User: The target is a bacterial ribbon-helix-helix domain-containing protein.

Target sequence: MCQIYSGTNPELYQSVSRSLRINGVVTSVRLEQRFWQILDEIAAGEGFSTPQFLGKLHDEVVSQRGDIPNFASLLRVVCTVYLEHQAGLATQPPETTKPASRLA

Starting nanobody, numbered sequentially: QVQLVETGGGLVQPGGSLRLSCAASGFTLRNYAIGWARQVPGKGLEWVSYIYGNNNAYYQSSVKGRFTISRDNAKSTVYLQMNSLKPEDTAVYYCARLSFLFILFGSWESSDYWGQGTQVTVSS

In silico complex, binder last:
């Protein structure tokens, strides 16, 4: 039980910055290494590079909510949602789904 | 590589039942949410139901209580049991593998793979 917390590889919580381009602007994002590993896994599963996935995520959030006050915090939460889904722990779905725009 | 194939459509009278199957290949079904949508002639594509890897399932209000979505990960198949069918349920039914962006935001724009569709006709 205690070994999970005390045995964690220190490299996993070292902060790492990556530069990425969002809408033509280079942005630096600083996250713990474990979150970068998870984001890389998410992006690969979606068929994107990590910068591509992060750009799509950024654009979707801005489209729905107007802005992103703390992108690093959002990304950490996204990683937790992914891990819950992969573990079969169910996330709360949207209460309503948008009608599909694939109609055209 | 990734394929979704719908079967089980057909002609049925009002009040009848059909079971649609979505056979998935080229990916591990357990890792993805799968949804059913339908296209009514002359109208847009609309959600029917979707199911997560943990078997939590969700339904459009018009079908809740009548339709049941389920998955069999060992057979790589998702099912839609449709009971108490009404003429309004007449449509082409598609299954889709839902992307993680759909899981986050409910956006169909991020669905990445769709089946070819199966026709369901409810008529006396």
């Amino acid at each position: 039980m205690c070994q999970i917390y005390s045995g964690t590889n220190p490299e996993l919580y070292q902060s790492v910055s990556r530069s990425l381009r969002i809408n033509g602007v280079v942005t630096s994002v600083r996250l713990e290494q474990r979150f970068w590993q998870i984001l890389d896994e998410i992006a690969a599963g979606e068929g994107f590079s990590t910068p591509q996935f992060l750009g799509k995520l950024h654009d979707e959030v801005v489209s729905q909510r107007g802005d992103i006050p703390n992108f690093a915090s959002l990304l950490r939460v996204v990683c937790t949602v992914y891990l819950e889904h992969q573990a079969g722990l169910a996330t709360q779905p949207p209460e309503t789904t948008k009608p599909a725009s694939r109609l055209a | 590589q990734v394929q979704l194939v719908e079967t089980g459509g057909g002609l049925v009278q009002p009040g009848g039942s059909l079971r649609l199957s979505c056979a998935a290949s080229g990916f591990t079904l357990r890792n993805y949410a799968i949804g059913w949508a339908r296209q009514v002639p002359g109208k847009g594509l609309e959600w029917v139901s979707y199911i997560y890897g943990n078997n939590n399932a969700y339904y459009q209000s018009s079908v809740k209580g009548r339709f049941t979505i389920s998955r069999d990960n060992a057979k790589s198949t998702v099912y839609l049991q449709m009971n108490s069918l009404k003429p309004e349920d007449t449509a082409v039914y598609y299954c889709a593998r839902l992307s993680f962006l759909f899981i986050l935001f409910g956006s169909w724009e991020s669905s990445d793979y769709w089946g070819q569709g199966t026709q369901v006709t409810v008529s006396s």

Reply: All structures and binding outcomes here are computed predictions, not assay results.

User: Is complex formation favoured or disfavoured by binder substitutions Asn31 to Arg, Tyr52 to Ala, Ala57 to Thr and Ser107 to Asn? Tyr52, in CDR2, rests on target Pro93, and Ser107 grazes target Glu60.

Reply: Probably disfavoured, in the prediction. No reliable pose emerges to explain why, and the starting design remains the parent.

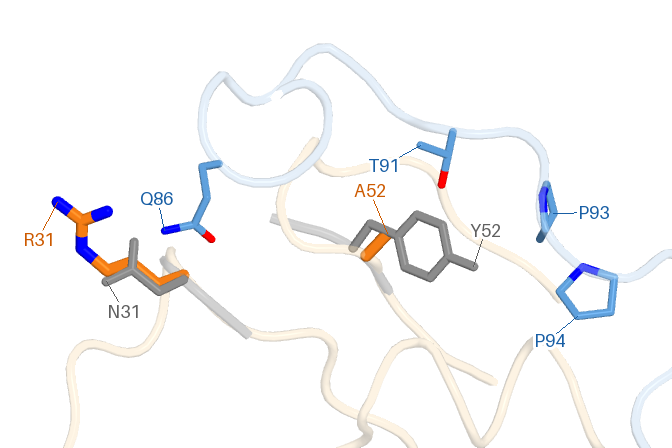
Binder Tyr52 to Ala and Asn31 to Arg near target Gln86 and Pro93, with old side chains gray, new ones orange and target residues blue. Only one of the repeated predictions is pictured each time, with dashes for its possible hydrogen bonds; the text goes by what most predictions agree on, which may be fewer bonds.

User: After Leu104 to Met, Gly106 to Asp and Ser111 to Gln in CDR3, does the nanobody bind more or less avidly? Leu104 sits against target Val78 and Val81.

Reply: Less avidly, the prediction suggests. The mutant has no dependable pose, but flexible methionine may fit those valines less well.

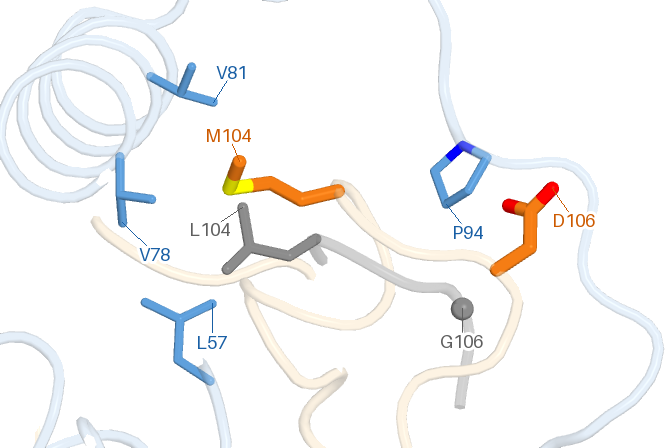
Leu104 to Met and Gly106 to Asp near target Val78, Val81 and Pro94.

User: True or false: Asn56 to Arg with Ser107 to Asn weakens binding. Asn56 has no steady contact, while Ser107 brushes target Glu60.

Reply: False; predicted binding barely shifts, so the parent stays. Asn107 hydrogen-bonds to target Glu60, and Arg56 skims target Ala90 and Thr91, with no evident benefit.

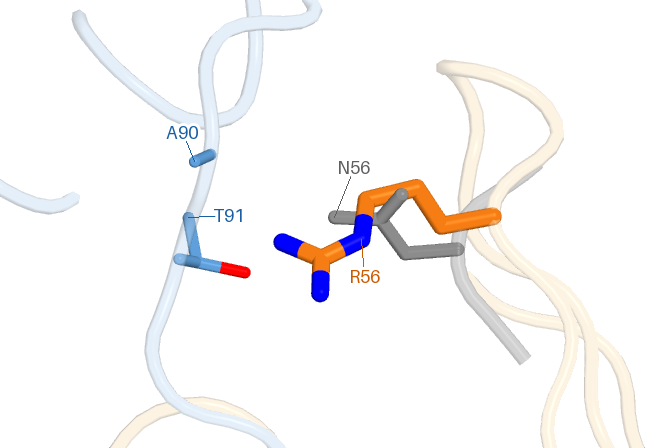
Asn56 to Arg beside target Ala90 and Thr91.

User: Do Tyr32 to Trp, Leu104 to Phe and Gly106 to Ala favour or disfavour the complex? Tyr32 grazes target Gly45, Leu104 meets the two valines, and Gly106 skims the target's tail.

Reply: They are predicted to disfavour it, leaving no clear pose. A ring may be too bulky at binder position 104, though that substitution is not isolated.

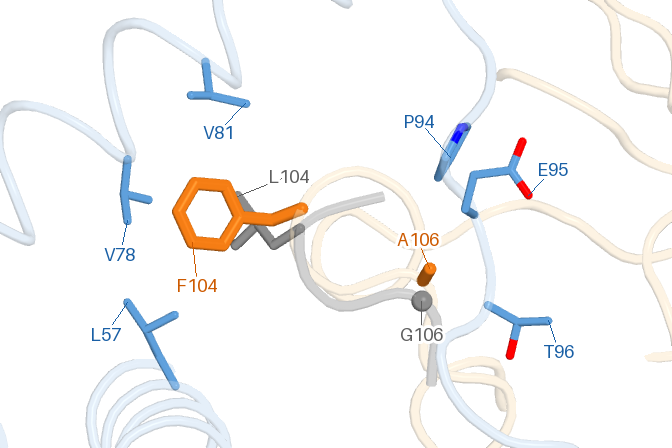
Leu104 to Phe and Gly106 to Ala near target Val78, Val81 and Pro94.

User: Is binding more or less avid after Ala33 to Trp, Tyr52 to Ile and Tyr58 to Ile? Both tyrosines lean on target Pro93.

Reply: Apparently neither; modelled binding looks unchanged, and the parent stays. In a shifted pose, Trp33 meets target Tyr82, Ile58 meets target Gly88 and Ala90, and Tyr50 hydrogen-bonds to target His85. These gains may merely replace the lost proline contacts.

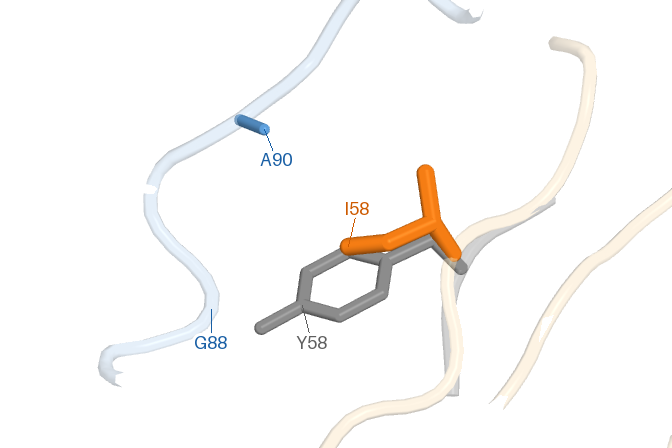
Tyr58 to Ile beside target Gly88 and Ala90.

User: True or false: Gly53 to Lys with Asn56 to Asp makes a weaker binder. Neither CDR2 position steadily contacts the target.

Reply: False; computed binding hardly moves, and neither is kept. Lys53 only brushes target Gln86 and Asp56 finds no partner, so the new charges seem to go unused.

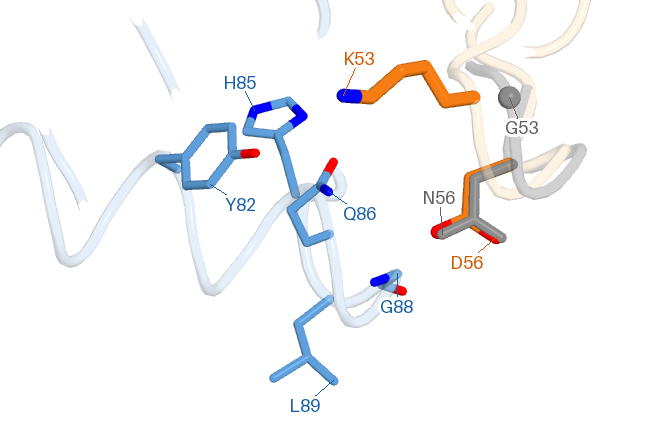
Gly53 to Lys and Asn56 to Asp near target His85 and Gln86.

User: Is association favoured or disfavoured by Tyr50 to Gln, Asn56 to Val, Ser99 to Thr and Gly106 to Leu? Tyr50 lies against target Pro93, Ser99 grazes target Glu46, and Gly106 skims target Pro94.

Reply: Disfavoured, by prediction. Losing the ring against proline could matter, but without a trustworthy pose the cause stays open.

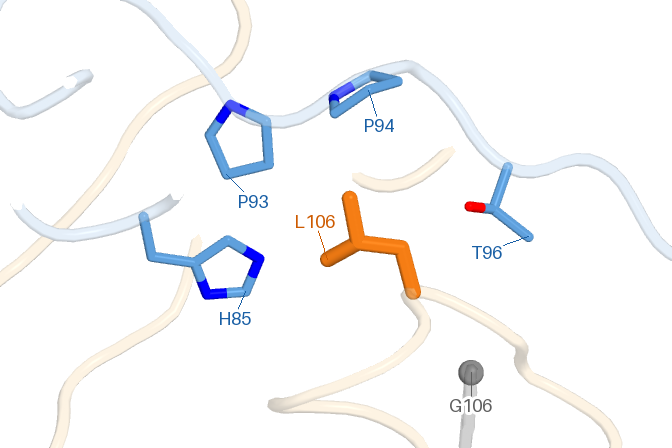
Gly106 to Leu near target Pro93 and Pro94.

User: Does the nanobody bind more or less avidly with Leu101 to Phe, Gly106 to His, Ser107 to Asn and Asp112 to Asn? Leu101 contacts target Phe53 and Leu57, and Asp112 lies near target Glu46.

Reply: More avidly, it seems from the prediction, and this mutant becomes the parent. Phe101 keeps both contacts and adds target Lys56, His106 rests on target Pro94, and Asn107 hydrogen-bonds to target Glu60. Fuller packing and the removal of repulsion between two acids plausibly help, though no single substitution can take the credit.

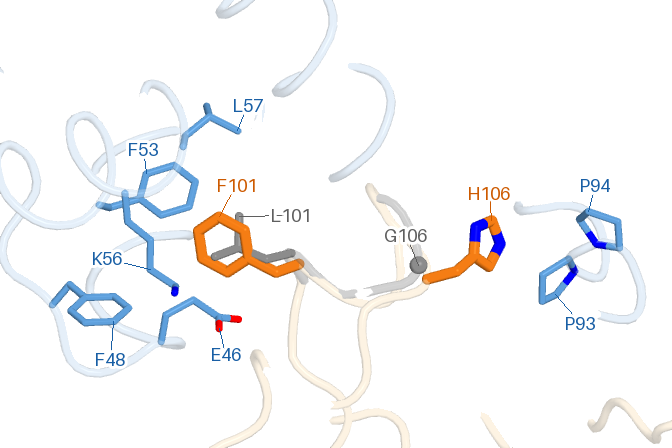
Leu101 to Phe and Gly106 to His near target Phe53, Lys56, Leu57 and Pro94.

User: True or false: Asn31 to Arg with Ser110 to Asp weakens this parent. Asn31, in CDR1, brushes target Gln86; Ser110 has no steady partner.

Reply: False, it becomes a stronger binder in the prediction, and both carry forward. Arg31 forms a salt bridge with target Glu41 and lies against target Gln86. Asp110 makes no steady contact, so arginine's long, positive side chain is the likelier cause.

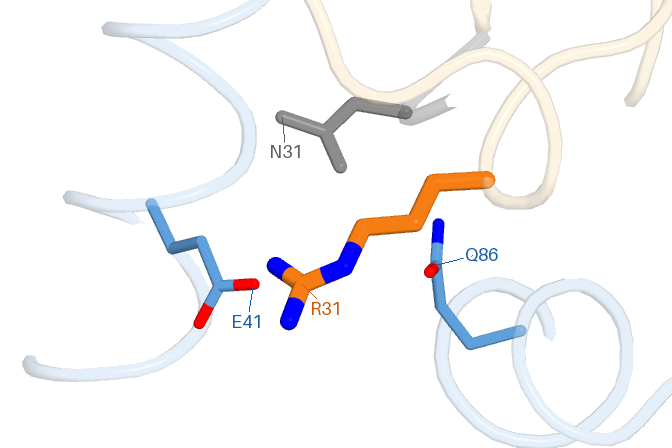
Asn31 to Arg beside target Glu41 and Gln86.

User: Do Tyr32 to Ala, Ser99 to His, Trp108 to Tyr and Tyr113 to Asn favour or disfavour the complex? Trp108 contacts target Pro99, Ala100 and Leu103; the others graze the target around Gly45 and Glu46.

Reply: They strongly disfavour it, as modelled. No convincing pose remains, though histidine might crowd target Glu46.

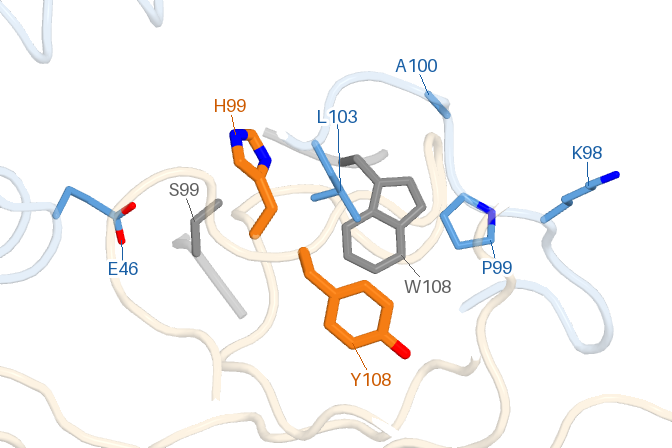
Trp108 to Tyr and Ser99 to His near target Glu46, Pro99 and Leu103.

User: Is binding more or less avid after Arg97 to Lys, Phe101 to Leu, Leu104 to Asp and Ser111 to Tyr? Arg97 bonds to the backbone of target Gly45, Phe101 meets target Phe53, Lys56 and Leu57, and Leu104 meets target Val81.

Reply: Far less avid, in the prediction, with no reliable pose. Placing a charge against valine is probably costly, and shrinking Phe101 may add to the loss.

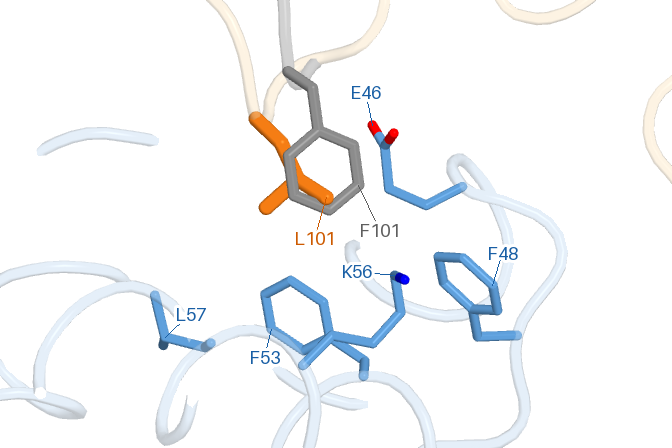
Phe101 to Leu near target Phe53, Lys56 and Leu57.

User: True or false: Tyr50 to Trp, Phe100 to Ile and Leu104 to Asn weaken binding. Phe100 nestles among target Ile42, Glu46, Phe53, Val78, Val81 and Tyr82.

Reply: True, predicted binding becomes much weaker, and the pose is uncertain. Isoleucine likely underfills that largely hydrophobic pocket, while polar asparagine would suit target Val81 poorly.

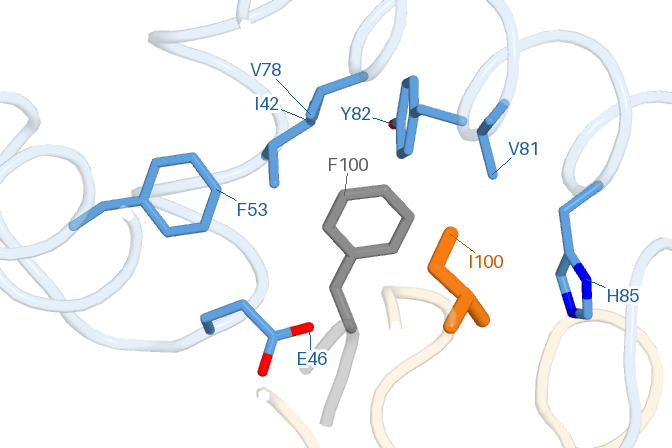
Phe100 to Ile among target Ile42, Phe53, Val78 and Tyr82.

User: Is complex formation favoured or disfavoured by Tyr32 to Asn, Tyr52 to Phe, Arg97 to His and Phe105 to Asn? Tyr52 now contacts target His85, and Phe105 lies along target Leu57, Glu60, Val61 and Gln64.

Reply: Heavily disfavoured, by computation. There is no dependable pose, but a small amide probably cannot cover that helix face as a ring does.

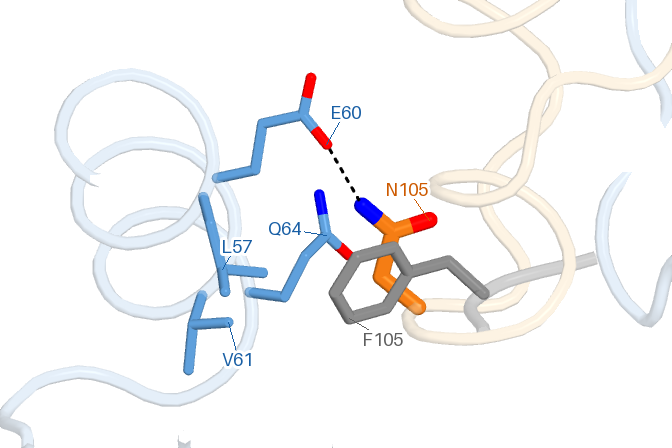
Phe105 to Asn beside target Leu57, Glu60, Val61 and Gln64.

User: After Tyr50 to Leu, Ile103 to Asn and Asn107 to Leu, is binding more or less avid? Ile103 rests on target His85, and Asn107 bonds to target Glu60.

Reply: Much less avid, the modelling suggests, with no settled pose. A packing residue turns polar and a hydrogen-bonding one turns nonpolar, so both may be mismatched.

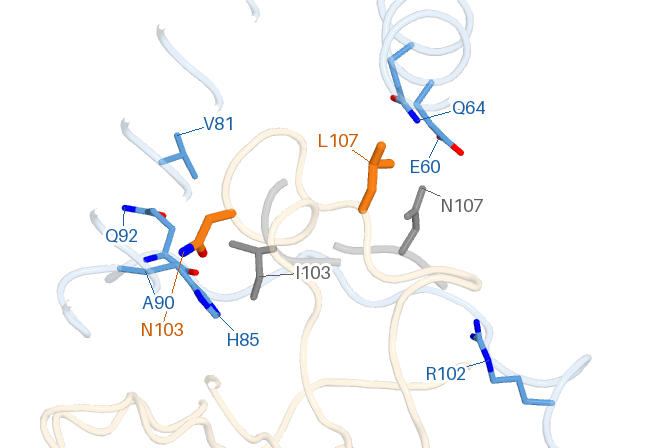
Ile103 to Asn and Asn107 to Leu near target His85 and Glu60.

User: True or false: Tyr58 to Glu with Ser99 to Gln makes a weaker binder. Tyr58 contacts target Gln92 and Pro93; Ser99 grazes target Glu46.

Reply: True, it is predicted to be far weaker and cannot be reliably placed. Either lost aromatic packing or crowding at binder position 99 could be responsible.

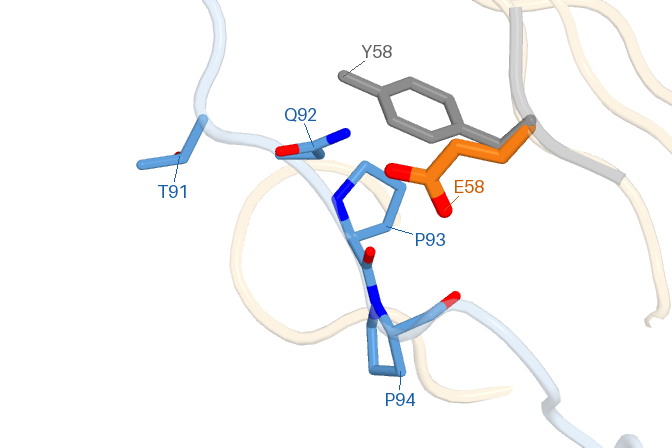
Tyr58 to Glu near target Gln92 and Pro93.

User: Do Tyr52 to Ala, Trp108 to Leu and Ser111 to Thr favour or disfavour association? Tyr52 leans on target His85, and Trp108 on the target's tail.

Reply: They are predicted to favour it, making this the parent. The pose shifts: Ala52 still touches target His85, Gly53 and Asn54 make backbone hydrogen bonds with that residue, and Asn54 also bonds to the backbone of target Glu84. Leu108 has no steady contact, and Arg97 loses its bond to target Gly45. The smaller alanine may let CDR2 approach, although it also appears in the first mutant, so context seems to matter.

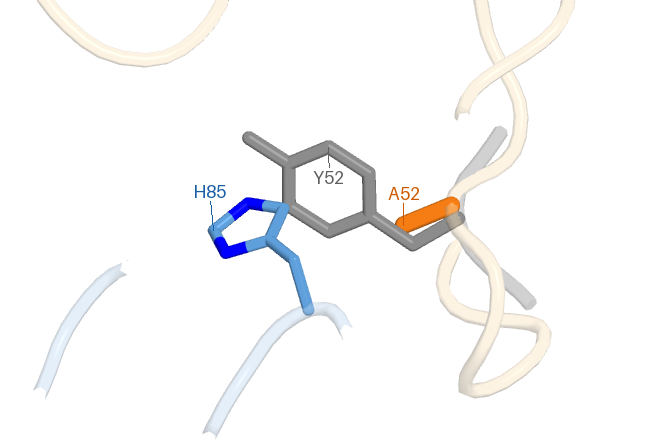
Tyr52 to Ala beside target His85.

User: Is binding more or less avid with Asn55 to Thr and Ser99 to Phe? Asn55 has no steady partner, while Ser99 now hydrogen-bonds to target Glu46.

Reply: Far less avid, as computed, with no clear pose. Phenylalanine lacks serine's hydroxyl and may not fit, consistent with the other mutants that enlarge this residue.

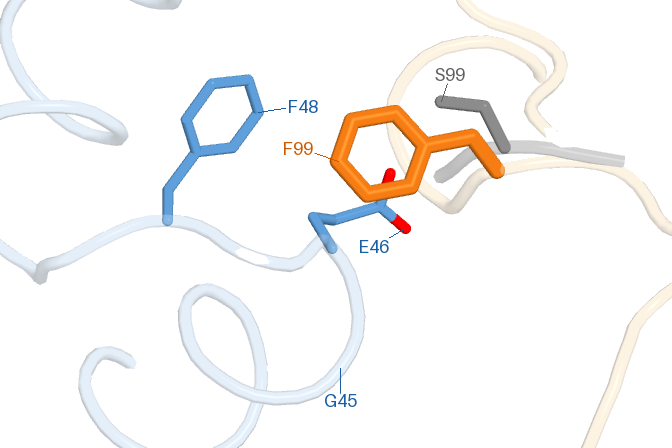
Ser99 to Phe near target Gly45, Glu46 and Phe48.

User: True or false: Asn54 to Gln with Phe105 to Leu weakens binding. Asn54 bonds to target Glu84 and His85, and Phe105 covers the target helix from Leu57 to Gln64.

Reply: True, predicted binding weakens. In a shifted pose, Gln54 only brushes target Gln86, while Leu105 keeps target Glu60 and Val61 but no longer reaches Leu57. Both the lost bonds and the reduced packing may contribute.

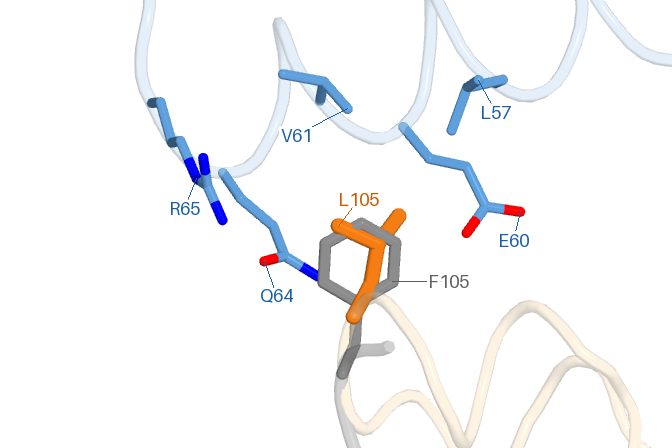
Phe105 to Leu beside target Leu57, Glu60, Val61 and Gln64.

User: Which design is best overall?

Reply: The current parent, predicted to bind far better than the start, with a confidently modelled interface. It carries Arg31, Ala52, Phe101, His106, Asn107, Leu108, Asp110, Thr111 and Asn112.

Its sequence: QVQLVETGGGLVQPGGSLRLSCAASGFTLRRYAIGWARQVPGKGLEWVSYIAGNNNAYYQSSVKGRFTISRDNAKSTVYLQMNSLKPEDTAVYYCARLSFFFILFHNLEDTNYWGQGTQVTVSS

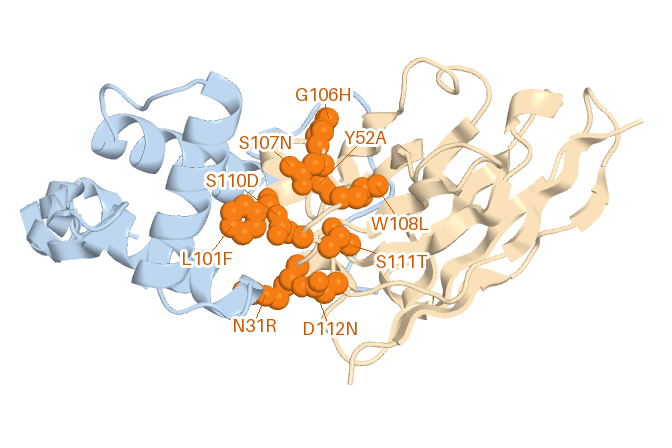
The final complex, with the target pale blue, the binder pale orange and side chains that differ from the start as orange spheres.

User: What does this target want from a binder?

Reply: The predictions favour a hydrophobic CDR3 against the target's helices. Aromatic rings suit three sites: Phe100 among target Ile42, Val78 and Tyr82, Phe101 against target Phe48, Phe53 and Leu57, and Phe105 along target Leu57 and Val61. Aliphatic Ile103 covers target His85, and Leu104 covers target Val78 and Val81.

Around that core, they favour matched polar groups: Arg31 with target Glu41, Asp110 with target Lys56, and a small Ser99 with target Glu46. In CDR2, compact Ala52 accompanies hydrogen bonds from Gly53 and Asn54 to the target's backbone.

They argue against enlarging Ser99, replacing Leu104, shrinking the three phenylalanines or making the core polar, and perhaps against an acid near target Glu46. Because every mutant combines substitutions, each of these preferences remains an inference.